# Antibody mutations at an acidic and apolar site on a DUF3764 protein

A binder at this site faces two chemical demands: glutamates need polar partners when they lose contact with water, while nearby methionines, alanines and valines offer an apolar surface to cover. The target is a DUF3764 domain-containing protein from a Gammaproteobacteria bacterium, and the binder is an antibody Fv. All structures and binding outcomes described here are computed, not measured.

Target sequence: MTKVIVRVEVEDVEHWKRGFVTHAELFLKQAVTLVYWGVGEENKLAACFETTDIDAFMEVMASPDTAEAMADDGIIEESVEVYVADTIFDPNS

Starting design: VH: QVQLVQSGAEVKKPGSSVKVSCKASGGTLTVDYVHWVRQAPGQGLEWIGRIDRKKGKANYNQKFKGRATITADKSTSTAYMELSSLRSEDTAVYYCARLAGYFTQPLQYWGQGTLVTVSS VL: QIQLTQSPSSLSASVGDRVTITCSASSSSSNFYWYQQKPGKAPKAWIYYVSFLQSGVPSRFSGSGSGTDYTLTISSLQPEDFATYYCQQKGSNSRTFGGGTKVEIK

This is the structural model for those sequences.
């Protein structure tokens, strides 16, 4: 299980939300088992993905289909930041 | 099959200006930004700036702010980089570049380069 | 403003050698990339997000990072790996290249 945090800025949060819920097929190819997201100030948002296959996740994210989806969702291209958590520490274990 | 085709080589005198063009062709439009990078002979790569073609907003490396002007023409799918007050140290190959997609943030598509020679 | 110090500026190595190139950044970021450039050609994107290989890049290449220090490694140098390698870090409104490392086959 790998966590991937993606931070973006969007042109319009409500437009992004409507587009985001249409990407189930991509998430399936990415072996995504869970996603959380939140919206901050100035149309900035972050999503935390959990995936069982980090190589498939990254390959799909780099695909033309994902680029089209991100363009359709109104993501600002240069704003994309990605963090891959390769080490997980659970303080409650 | 995204292609970036740049204008031809130029020879300029010190104190003048140069305007290099970069025309995008092929592929589907999924990328809003065009970047400019230069490389002086025998030297490394230097990022000049970028333009958001949709909004017409440009951002610059602070080193070039005040001398570089990056613009775009939506009707011709062409971006421009103009550098003013040219000096001999501005002699370089000037590249335009674009991302492949939103997620992969390295500059994947590059123009063929435009040699600008500044000499008296 | 992001500062990148890339070292060495050049190196010579034999086919089969392990080659390591380093880049030190003024700040830490996973938005860190590597490019390969051969003489007379435009740069090619090589490694993205510190450690992920672009499509078609041989598995002998790897990338890693710790804090503000980033490394490109070639596990067994091949003749086609003769090139100059550049690191790059992306900020919110800027991109900065390292000074480059020229790899020469001995």

Binder residues carry the prefix VH or VL and are numbered sequentially along each chain. Each round mutates the reference, the best design so far, and is compared with it.

## CDR-H3 and its surroundings

Round 1 tests VH L99Y, at a CDR-H3 leucine that rests against target E77. The variant is predicted to bind more weakly. It has no reliable modelled pose, but a tyrosine ring may be too bulky for the space.

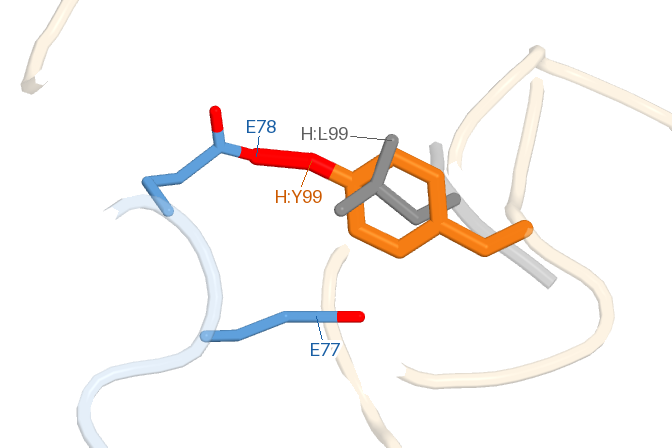
VH L99Y beside target E77 and E78, with the old side chain in gray, the new one in orange and target residues in blue. In every panel, a dashed line is a polar contact in that particular model; the text follows the consensus of the predictions, so the two can differ.

Round 2 makes VH F103V, replacing a ring that lies against target M58, M61 and V82. The mutation is predicted to be damaging. The new contacts are uncertain, though valine probably covers less of this apolar patch.

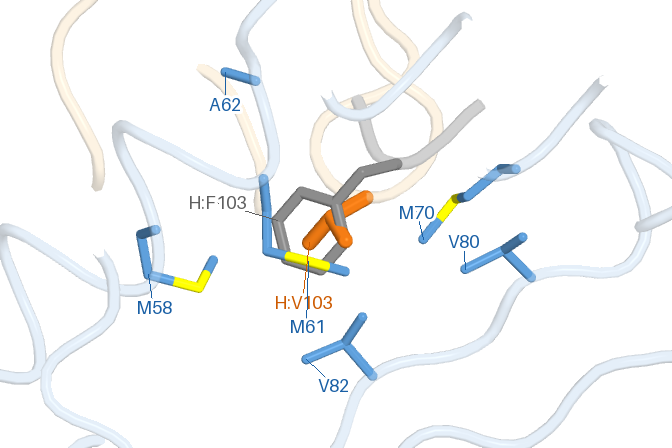
VH F103V with target M58, M61, V82 and their neighbours.

Round 3 combines VH L99Y + VH Y102K. The leucine touches target E77, and the tyrosine spans target A67, M70, A71, I75, I76 and E77. The pair is predicted to bind far more weakly, with no dependable pose. Since VH L99Y alone costs less, exchanging a broad ring for a flexible, charged lysine likely adds to the harm.

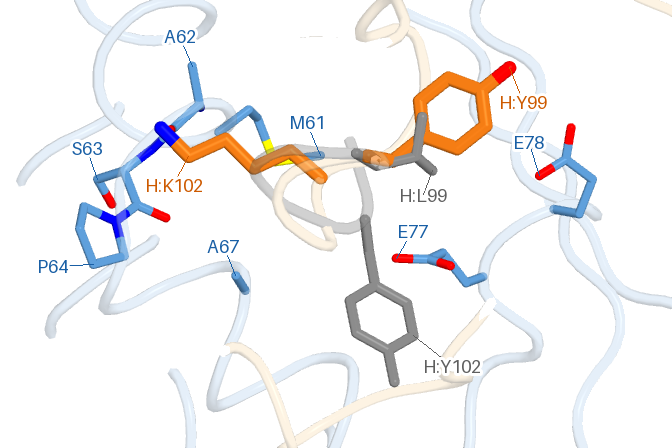
VH L99Y + VH Y102K laid onto the reference pose, near target A67, E77 and E78.

Round 4 tries VH L99R at the leucine beside target E77. This is predicted to be severely damaging, and the complex cannot be placed with confidence. Arginine could in principle pair with the glutamate, but the position may lack room for its long side chain.

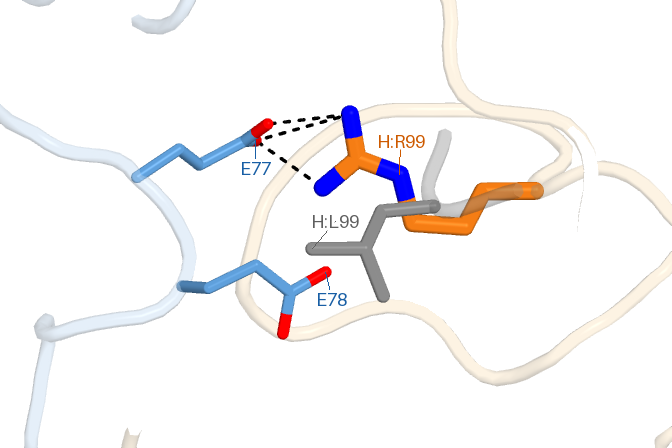
VH L99R with target E77 and E78.

Round 5 introduces VH F103I where the ring meets target M58, M61 and V82. Predicted binding is much weaker. No trustworthy geometry emerges, but hydrophobicity alone seems insufficient: a branched isoleucine may not reproduce the reach and flat face of phenylalanine.

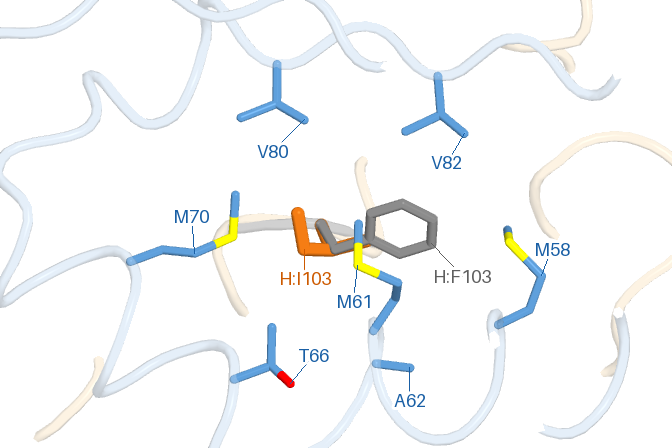
VH F103I among target residues including M58, M61, M70 and V82.

Round 6 pairs VH T30Y + VH T104I. The first threonine, in CDR-H1, only grazes target A67, E68, A71 and E77, while the second sits against target A62. The variant is predicted to bind far more weakly, and its pose is unresolved. Either larger side chain could crowd the target's helical surface, and their effects cannot be separated.

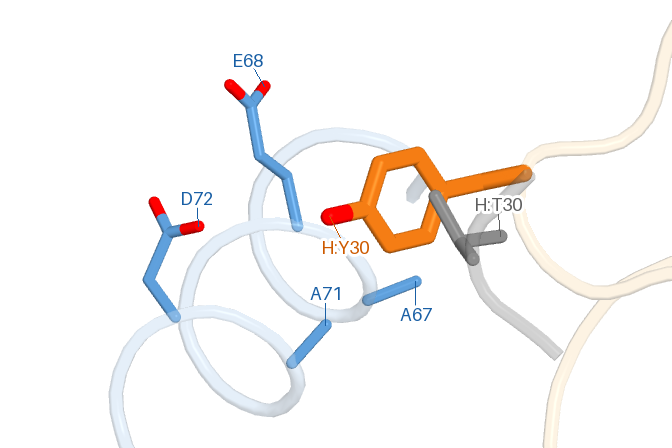
VH T30Y near target A67, E68, A71 and D72.

## CDR-L1 at the target strand, and neighbouring CDR-H3

Round 7 makes VL N31Q, at an asparagine in contact with target E81. The variant is predicted to bind more tightly and becomes the reference. Glutamine keeps that contact and adds a hydrogen bond to the backbone of target V82, although VL S30 loses its contact with target Y83. The extra methylene plausibly brings the amide within reach of the strand.

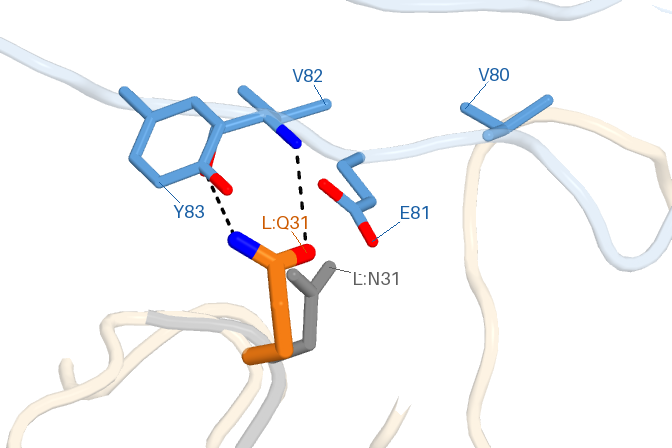
VL N31Q alongside target V80, E81, V82 and Y83.

Round 8 applies VH F103V to this new reference, where the ring touches target M58, M61, A62 and V82. The mutation is predicted to be strongly damaging, leaving no well-defined pose. The added VL hydrogen bond apparently cannot compensate for losing the ring.

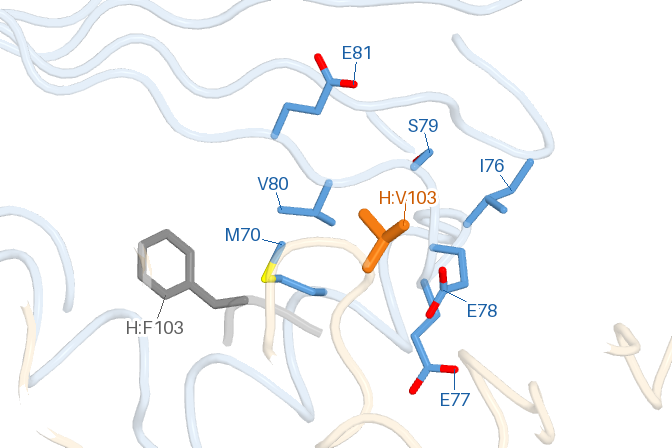
VH F103V laid onto the reference pose, with target M70 and I76 through E81.

Round 9 tests VH L99K + VL S30V. The leucine contacts target E77, and the serine hydrogen-bonds to the backbone of target V82. Much weaker binding is predicted, and the arrangement of the complex is uncertain. Lysine may fit poorly, as arginine seems to, and valine has no hydroxyl to offer the strand, but neither effect is isolated.

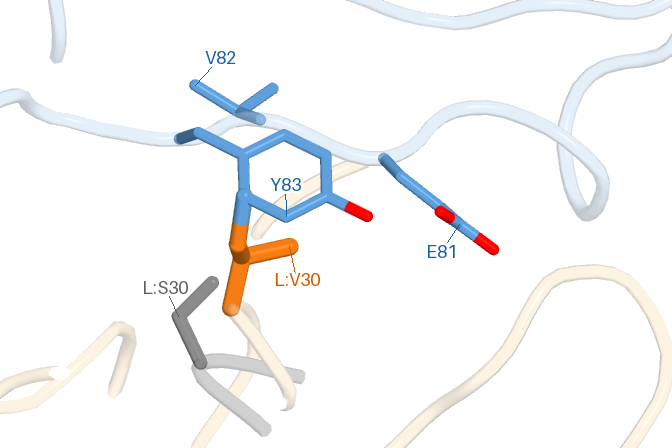
VL S30V beside target E81, V82 and Y83.

Round 10 makes VH F103R at the ring covering target M58, M61, A62 and V82. The variant is predicted to bind far more weakly. Its contacts cannot be assigned reliably, but burying a charge against these apolar residues is likely to be costly.

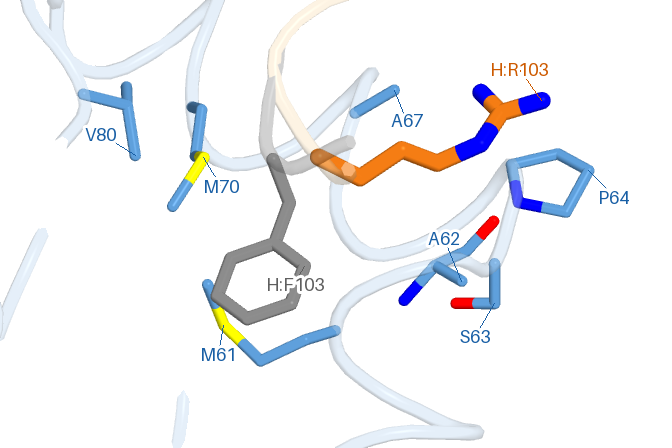
VH F103R near target residues including M61, A62, M70 and V80.

## CDR-H1 and CDR-L1 on the flanks

Round 11 combines VH V31G + VH V34M. The first valine leans on target E77, whereas the second has no consistent contact with the target. The pair is predicted to be advantageous and joins VL N31Q in the reference. Glycine only brushes target E77 and methionine makes no lasting contact, so their own contacts do not explain the gain. In this design, however, VH T30 rests on target A71 and the VH D32 backbone hydrogen-bonds to target E77. The loop may therefore settle differently, through either mutation or both.

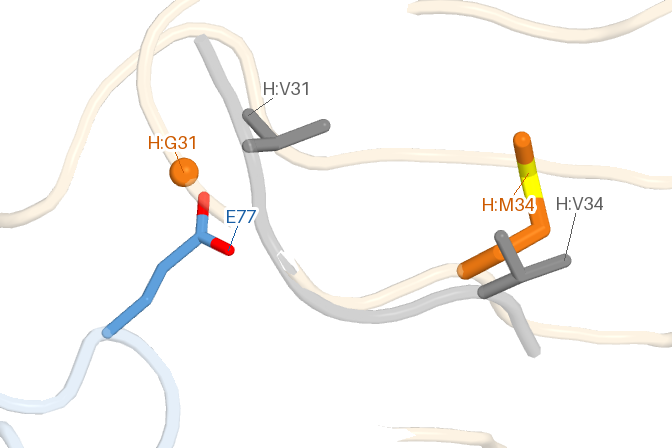
VH V31G + VH V34M with target E77.

Round 12 tries VL S30E, at the serine bonded to the backbone of target V82. The mutation is predicted to be tolerated, with binding about unchanged, and is not carried forward. Glutamate lies against target Y83 and hydrogen-bonds to the backbone of target V84, while VH T30 loses its contact with target A71. These gains and losses appear to cancel.

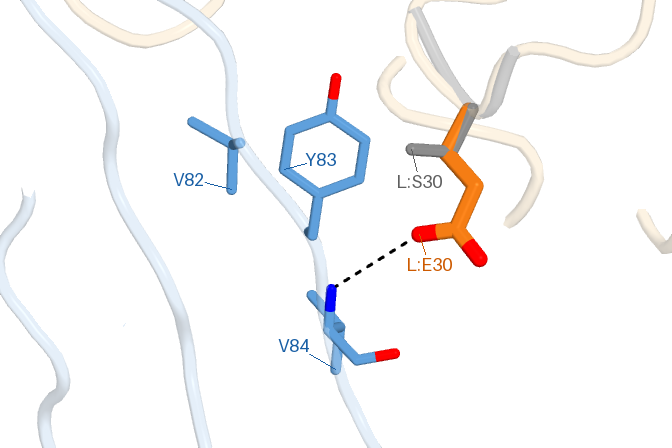
VL S30E alongside target V82, Y83 and V84.

Round 13 introduces VH T30H + VH G31K, where threonine meets target A71 and glycine skims target E77. The variant is predicted to bind more weakly. Histidine finds no stable contact, lysine hardly engages target E77, and the VH D32 backbone loses its hydrogen bond to that glutamate. Together, the larger side chains may unseat the loop.

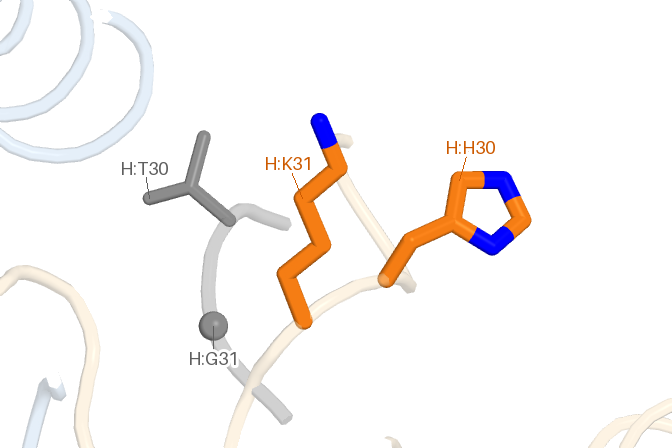
VH T30H + VH G31K, with the old binder laid onto the new pose and no target residue close enough to draw.

## Around the target glutamates

Round 14 pairs VH Q105P + VL R95Y. The glutamine hydrogen-bonds to the backbone of target E77 and touches target V80, and the arginine forms a salt bridge with target E78. The combination is predicted to be highly damaging. Proline makes no persistent contact, and tyrosine offers target E78 only a neutral hydrogen bond. VH F103 trades target M58 for M70 and V80, while packing against target E78 is gained by VH L99 and lost by VL K90. The weakened polar network is a likely cause, though neither mutation can be singled out.

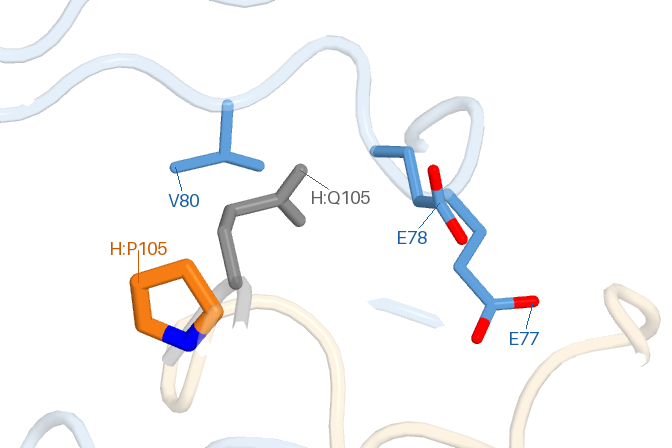
VH Q105P with target E77, E78 and V80.

Round 15 tests VH L99F at the leucine adjoining target E77. The variant is predicted to bind much more weakly and yields no credible pose. As with tyrosine, a rigid ring probably fits poorly here, although no contacts explain why phenylalanine costs more.

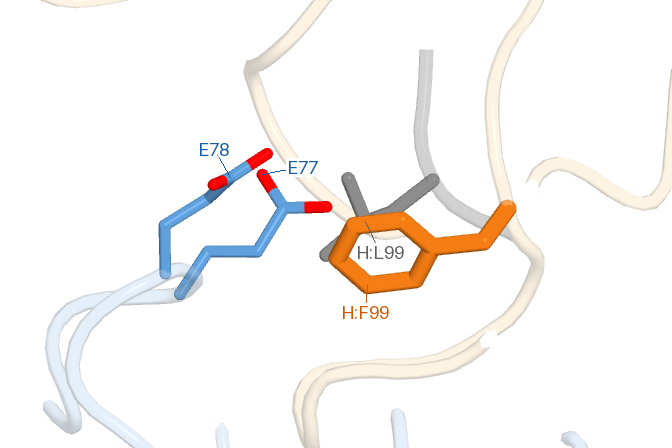
VH L99F beside target E77 and E78.

Round 16 combines VH D32K + VL Y49M. The aspartate bonds through its backbone to target E77, and the CDR-L2 tyrosine lies against target V82. Predicted binding is far weaker, and the bound geometry is unclear. The charge reversal in CDR-H1, the loss of aromatic packing, or both could be responsible.

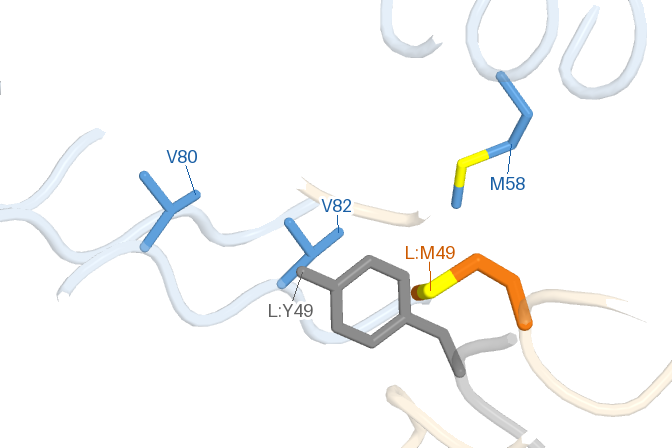
VL Y49M near target M58, V80 and V82.

Round 17 makes VH D32K alone, at the aspartate whose backbone bonds to target E77. The mutation is predicted to be damaging. Lysine keeps that bond and gains a salt bridge with target E11, but VH T30 loses target A71 and VH Y102 loses target A67. The new ion pair seemingly does not repay the lost packing. The larger penalty in round 16 suggests that VL Y49M adds harm there.

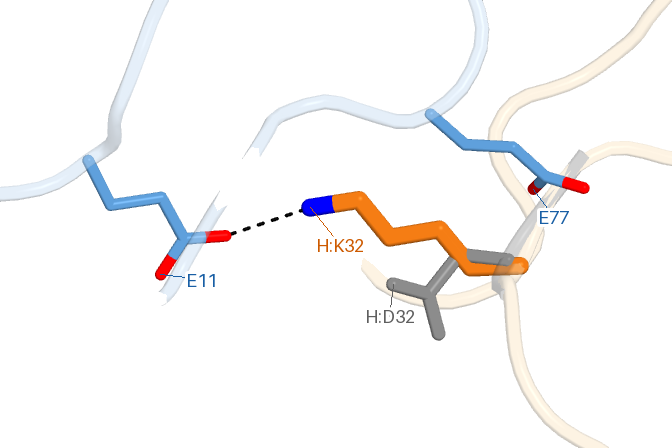
VH D32K with target E11 and E77.

## The interface as a whole

The best design is the reference from round 11, carrying VH V31G + VH V34M + VL N31Q. It is predicted to bind far more tightly than the starting design, and its interface is modelled with moderate confidence.

Final design: VH: QVQLVQSGAEVKKPGSSVKVSCKASGGTLTGDYMHWVRQAPGQGLEWIGRIDRKKGKANYNQKFKGRATITADKSTSTAYMELSSLRSEDTAVYYCARLAGYFTQPLQYWGQGTLVTVSS VL: QIQLTQSPSSLSASVGDRVTITCSASSSSSQFYWYQQKPGKAPKAWIYYVSFLQSGVPSRFSGSGSGTDYTLTISSLQPEDFATYYCQQKGSNSRTFGGGTKVEIK

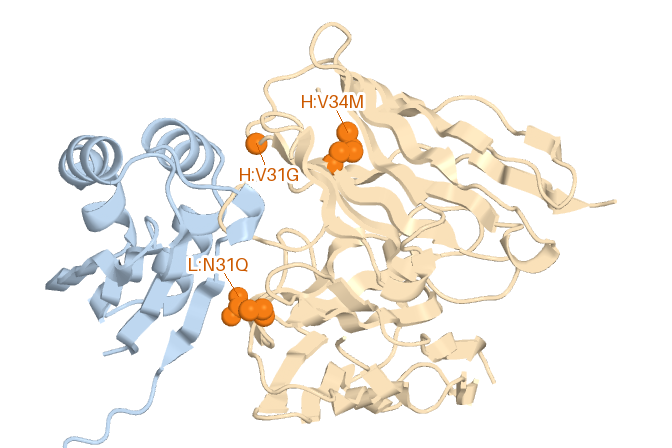
The final complex, with the target in pale blue, the binder in pale orange and side chains that differ from the start as orange spheres.

On the apolar surface, the predictions favor aromatic side chains: VH F103 against target M58, M61 and V82, and VH Y102 across the region from target A67 to E77. VL Y49 and VL F52 extend this cover, although the two tyrosines are tested only in paired mutations and VL F52 is untested. Beside target E77, VH L99 is preferred to every replacement tried.

For the polar groups, the predictions favor keeping VH H35, VH R50, VL K90 and VL R95 around target E78, with VH Q105 bonded to the backbone of target E77. The target strand suits hydrogen-bonding side chains, namely glutamine at VL 31 and serine or glutamate at VL 30. CDR-H1 fares best with VH G31 and VH M34 together, alongside VH T30 and VH D32.

The predictions argue against aliphatic or charged replacements for VH F103, and against rings or long cations at VH 99. They also discourage adding positive charge merely because the site is acidic: every variant that introduces a lysine or arginine is predicted to bind more weakly.